Our target was a bacterial cupin type-2 domain-containing protein: MELPKVNLKEVPVQHQKWGDGRYDRKRRHVSVALGNTREKRHPFDVEFTVIAPGHYNCPHHAHSRMSEFFIVVSGQGRVERNDDVFEIGPGDCFIQHSGTFHHILNTSETEELSFYIIADEVDGCELTINRP

Our starting binder was this nanobody: QVQLQESGGGLVQAGGSLRLSCAASGTDIFINDTGWYRQAPGKEREFVAAIHHRGSELYADSVKGRFTISRDNAKNTVYLQMNSLKPEDTAVYYCAVILFFSDDDDENAYWGQGTQVTVSS

Predicted complex (target, then binder):
Amino acid sequence: MELPKVNLKEVPVQHQKWGDGRYDRKRRHVSVALGNTREKRHPFDVEFTVIAPGHYNCPHHAHSRMSEFFIVVSGQGRVERNDDVFEIGPGDCFIQHSGTFHHILNTSETEELSFYIIADEVDGCELTINRP
Amino acid sequence: QVQLQESGGGLVQAGGSLRLSCAASGTDIFINDTGWYRQAPGKEREFVAAIHHRGSELYADSVKGRFTISRDNAKNTVYLQMNSLKPEDTAVYYCAVILFFSDDDDENAYWGQGTQVTVSS
Repeated sequence: MELPKVNLKEVPVQHQKWGDGRYDRKRRHVSVALGNTREKRHPFDVEFTVIAPGHYNCPHHAHSRMSEFFIVVSGQGRVERNDDVFEIGPGDCFIQHSGTFHHILNTSETEELSFYIIADEVDGCELTINRP
Repeated sequence: QVQLQESGGGLVQAGGSLRLSCAASGTDIFINDTGWYRQAPGKEREFVAAIHHRGSELYADSVKGRFTISRDNAKNTVYLQMNSLKPEDTAVYYCAVILFFSDDDDENAYWGQGTQVTVSS
């Protein structure tokens, strides 16, 4: 039985730190908490991600088939998207279409950067890492 | 705590197939990036394949088109289907929880104990 709702405070935190201090993020897998499984797949996957001050979310990469939609909740950051570079802050929305290389940095030395990520659920998607 | 247990290795003739399994406990594989690495005697461990928690796949060039990574959430298990096996694929195969898809194994959080695959000519 799927839950009607969850609050972020109820969703377990997955804390990941690596890359000799380059990456530090906390993730809440919202769709999993709402019952997204491979047997009962939702049409998209939602997570809430918090990036520590001065850190990247993850290495510069692209997905061959998956698209990701971002909604910034708090903090400030910088996004590299292919050849584009732009700043982000609360309320900003952007999409990483499939095949788009991207890199997200929390540009604050003191404040967390937080956002929702909404991704479509696709099979056979490949990931390409371009650089750290 | 997280534990990974590989199985399905063995001896197979060149051109044959094997399916490796990696059973996880202490974490859910469908919220983790997971992958396979291998180490032949006297060689450095090398990346084979990985699967992103949202399903994106990454393969080493040497195995692309022959190997397929997959997972079964109900069994909390990651698989490596190995087709068209060559003697060069002979190695101990390790399962790992990956913090991000990379051939740098210093970024992996947890490792299995390994399963031997031997491909005879």

Nothing here was measured; every structure and every effect on binding is a prediction.

The first variant made four swaps in the binder, numbered sequentially along its chain: E to Y at position 57, Y to R at 59, L to Q at 99 and S to I at 102. Predicted binding held about steady. Y57 kept the backbone hydrogen bonds to the target's C125 and L127, R59 gained a salt bridge to E126, and I102 met I129. However, position 99 stopped packing against the target's Q16 and W18, so gains and losses may have cancelled. The starting design remained our template, the best design so far.

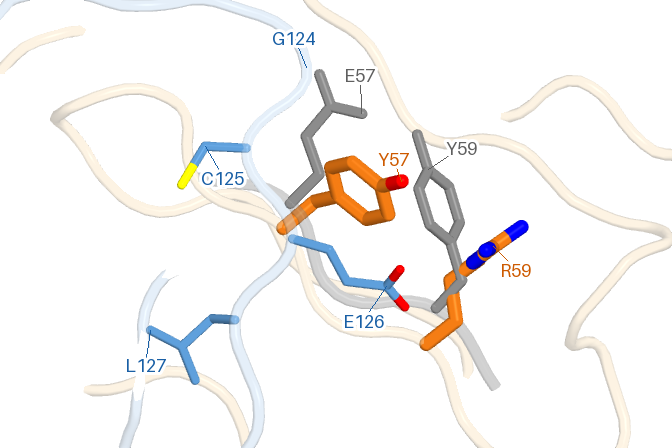
E to Y at 57 and Y to R at 59 near target G124 to L127, with old side chains gray, new ones orange and target residues blue. The close-ups each come from a single predicted structure, whose polar contacts are dashed; the description keeps to bonds found in a majority of the models.

Swapping L to P at position 99, in CDR3, gave a large gain in predicted affinity. Leucine had touched the target's Q16 and W18, and proline stayed against W18. Elsewhere, the binder's N108 gained a hydrogen bond to the backbone of target K17, and its H53 settled against R27. Proline's ring restricts the backbone, so it may have held the loop in a favorable shape. This became the template.

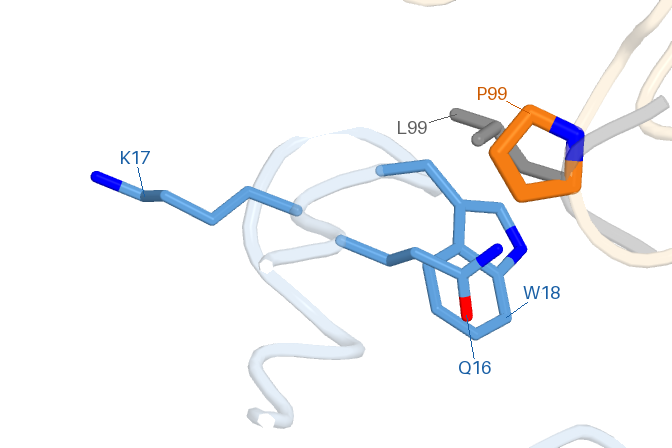
L to P at 99, beside target Q16, K17 and W18.

Next came F to Y at position 30, E to I at 57, S to D at 102 and N to P at 108. Our model suggested that together they hindered recognition. Y30 stayed on the target's V32 and traded N36 for T37 and R38, I57 kept its backbone bonds, and D102 only grazed the surface. P108 lost the hydrogen bond to target K17, but no single swap could be blamed. We kept the template.

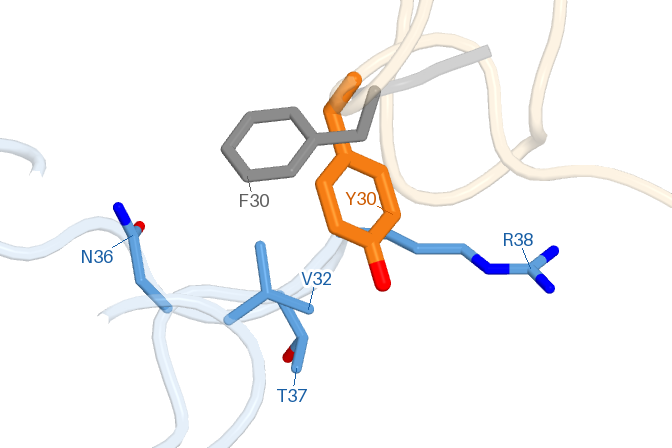
F to Y at 30, near target V32, N36, T37 and R38.

The variant with I to H at position 31, in CDR1, was compared with the template, and its predicted binding was judged worse. Isoleucine had rested on the target's H29 and made a backbone hydrogen bond to Q14. Histidine lost both and touched V32 instead, suggesting that a polar ring fitted this spot poorly.

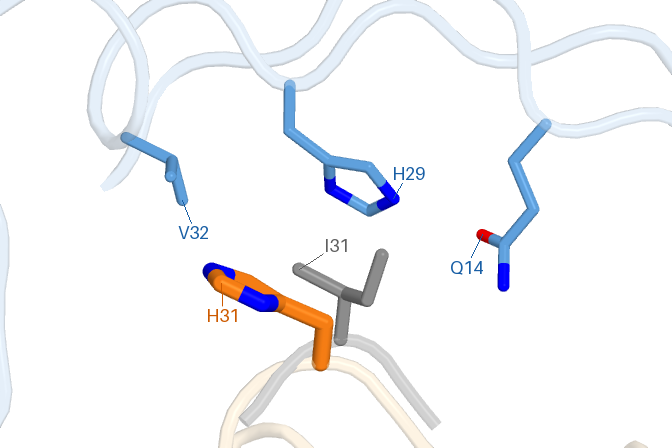
I to H at 31, with target Q14, H29 and V32.

Then came F to I at position 30, E to T at 57, F to I at 101 and E to D at 107. Per the model, the set probably boosted affinity. I30 still lay against the target's V32, I101 still met L127, and T57 kept the backbone pairing with C125 and L127. Threonine favors extended strands, which may have helped, although D107 sat near the like charge of target D20. The contacts singled out no cause, and all four swaps entered the template.

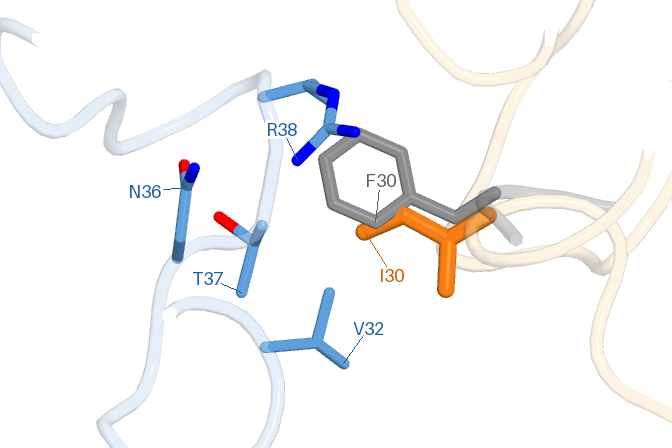
F to I at 30, beside target V32, N36, T37 and R38.

For S to L at position 56 with D to R at 103, predicted binding was far lower, and the model could not place the binder reliably. The small S56 had hydrogen-bonded to the target's H63 while nestling against C125 and L127, whereas D103 had no lasting contact. Leucine would remove that hydroxyl and add bulk, making it the likelier culprit, though it was not tested alone.

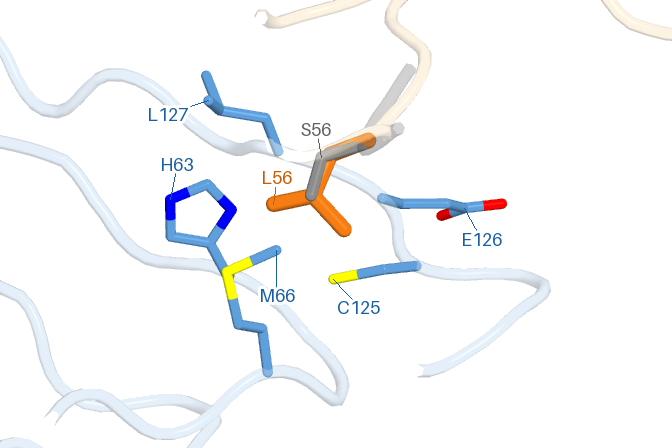
S to L at 56, laid onto the template's pose near target H63, C125 and L127.

Pairing P to F at position 99 with I to L at 101 brought a loss in predicted affinity. F99 kept proline's contacts with the target's Q16, W18 and R25, and L101 still touched L127. Those contacts did not explain the drop, but losing proline's rigidity might.

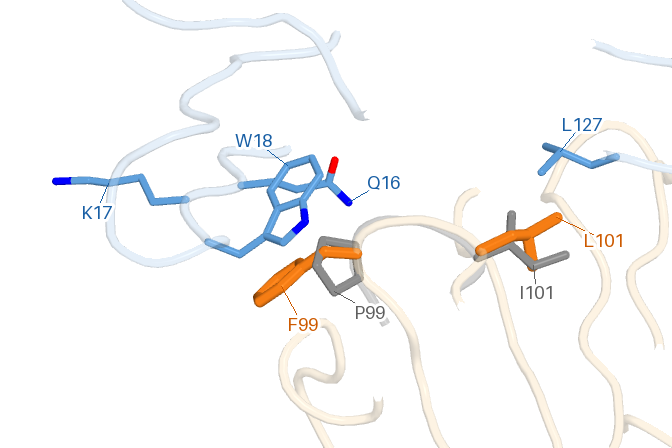
P to F at 99 and I to L at 101, with target Q16, W18 and L127.

Our model suggested that I to V at position 31, together with P to L at 99, hindered recognition. Valine preserved the contacts with the target's Q14, H29 and V32, and leucine preserved those of proline. Since this undid the earlier proline swap, loop shape was again a plausible reason, although the smaller valine may have contributed.

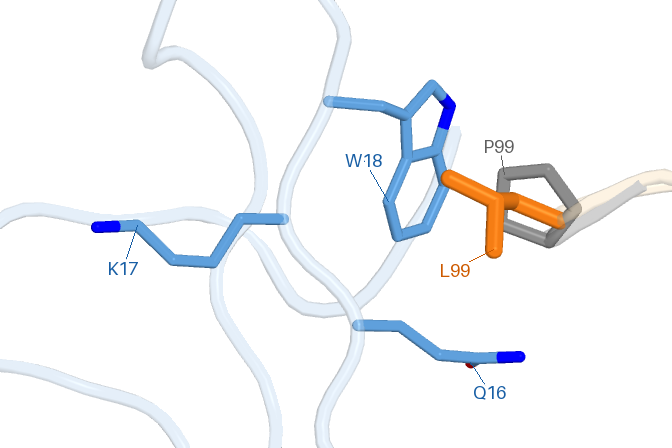
P to L at 99, alongside target Q16, K17 and W18.

Another variant combined I to F at position 31, S to V at 56, P to E at 99 and D to E at 107. Against the template, its predicted binding was judged far worse. No dependable complex emerged, so there were no new contacts to inspect. The swaps replaced residues that had engaged the target's H29, H63 and W18, perhaps disturbing every CDR at once.

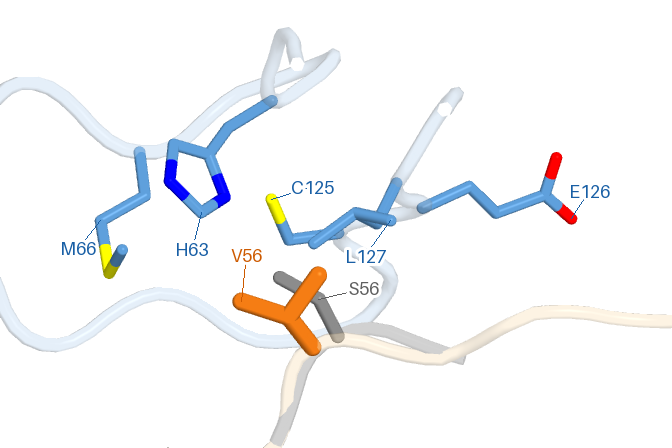
S to V at 56, near target H63, C125 and L127.

Per the model, H to D at position 52, in CDR2, probably made little difference to affinity. Histidine had leaned on the target's H63, while the shorter aspartate only brushed H63 and L127. That ring contact apparently contributed little, and the template kept its histidine.

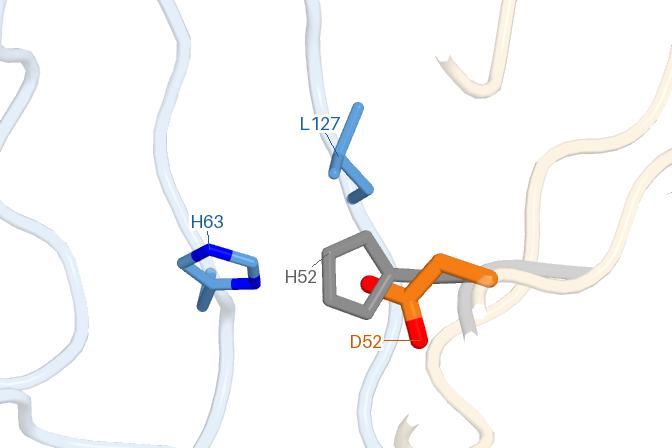
H to D at 52, beside target H63 and L127.

For P to V at position 99 with F to Q at 100, modelled binding was lower. V99 lost the backbone hydrogen bond to the target's R25. The F100 ring had lain against W18, C58, P59 and H61; glutamine gained a hydrogen bond to R25 but let go of C58 and H61. This patch may prefer a broad aromatic surface, though proline was removed at the same time.

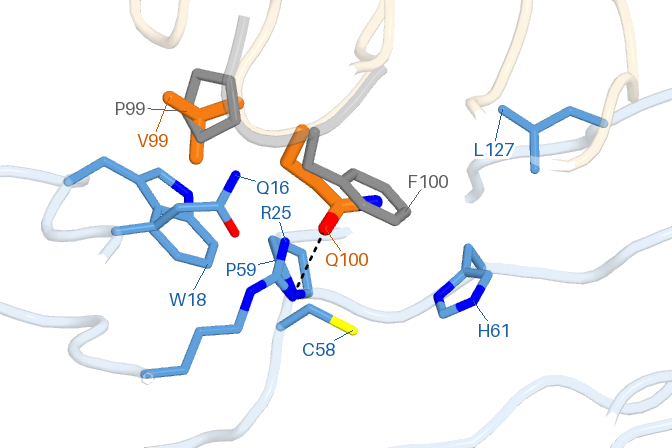
P to V at 99 and F to Q at 100, among target W18, R25, C58, P59 and H61.

The single swap of R to Y at position 54 produced a loss in predicted affinity. Arginine had formed salt bridges with the target's D45, E47 and E68 while packing against D45, M66 and A119. Tyrosine retained the packing and hydrogen-bonded to E47, but it was neutral. The natural inference was that this acidic site favored a positive charge.

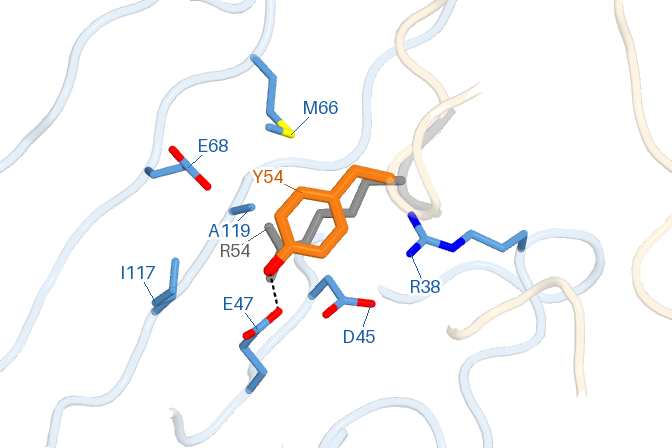
R to Y at 54, among target D45, E47, M66, E68 and A119.

With G to T at position 55 and P to I at 99, our model suggested poorer recognition. T55 added a hydrogen bond to the backbone of target V122. I99 still touched the target's Q16 and W18 but lost the backbone bond to R25. Once again, giving up proline may have outweighed anything gained, and the template stood.

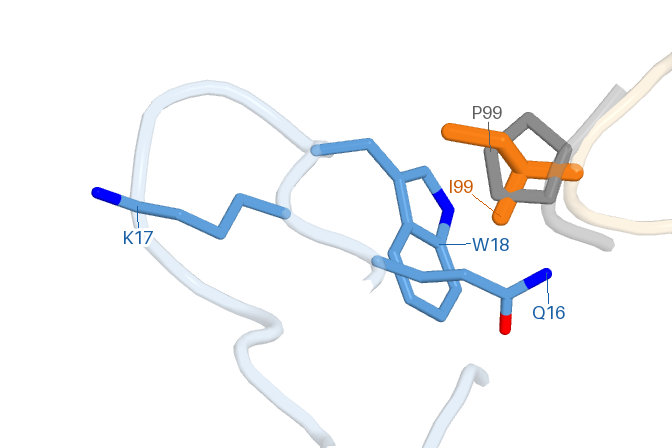
P to I at 99, next to target Q16, K17 and W18.

The variant with G to E at position 55 and N to A at 108 was set against the template, and its predicted binding was judged better. Glycine had only skimmed the target's C125, whereas glutamate lay along R38 and formed a salt bridge with it. A108 gave up asparagine's contacts with target K17 and W18. The new charge pair was the likelier benefit, though neither swap was isolated. Both joined the template.

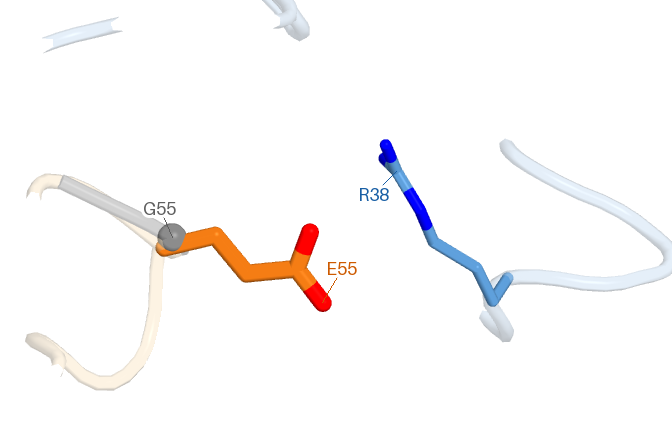
G to E at 55, beside target R38.

Per the model, R to V at position 54 with S to A at 102 probably lowered affinity by a large margin. Valine still touched the target's D45 and M66, but lost A119 and all of arginine's salt bridges. Position 102 hardly reached target I129 either way, so leaving the acidic site without a partner seemed the main cost. The template was unchanged.

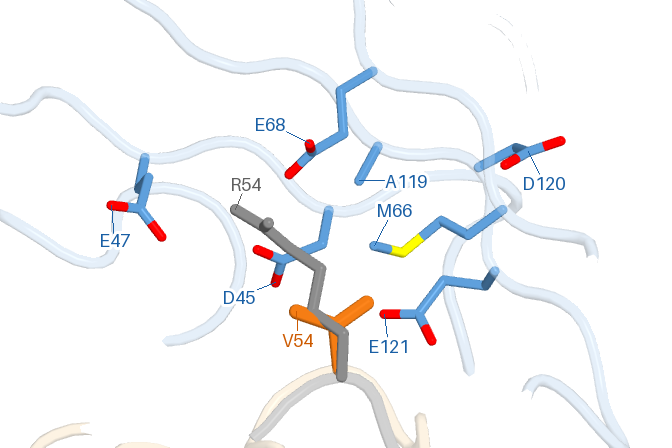
R to V at 54, with target D45, E47, M66, E68 and A119.

The best design overall therefore carried I30, E55, T57, P99, I101, D107 and A108, and was predicted to bind far better than the starting nanobody. Here is its sequence: QVQLQESGGGLVQAGGSLRLSCAASGTDIIINDTGWYRQAPGKEREFVAAIHHRESTLYADSVKGRFTISRDNAKNTVYLQMNSLKPEDTAVYYCAVIPFISDDDDDAAYWGQGTQVTVSS

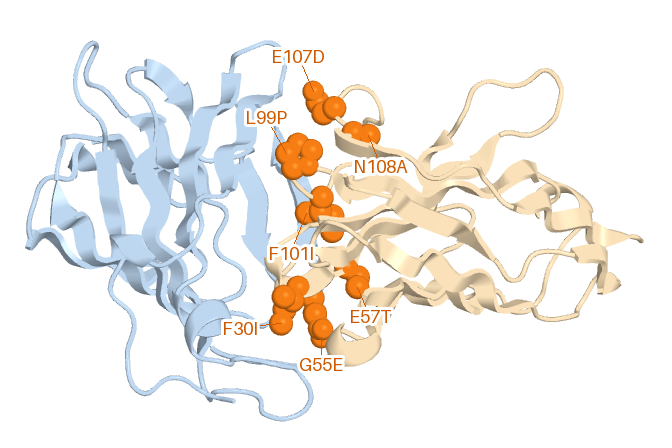
The final complex, with the target pale blue, the binder pale orange and side chains that differ from the start as orange spheres.

So what did this target want from a binder? In CDR2, the predictions favored arginine at 54, facing the target's acidic D45, E47 and E68, and probably glutamate at 55, facing R38. They also favored keeping a small serine at 56 against target H63. Position 57 paired with C125 and L127 through its backbone, and held that pairing with each side chain tried.

In CDR3, the clearest preference was proline at 99, beside the target's W18, with more tentative support for an aromatic ring at 100 against C58, P59 and H61. In CDR1, the predictions favored nonpolar side chains near the target's H29 and V32, particularly isoleucine at 31.

The things to avoid were a neutral residue at 54, histidine at 31 and, judging from combined swaps, larger greasy residues at 56 or any of the replacements tried for proline at 99. An extra hydrogen bond did not rescue predicted binding when that proline was lost.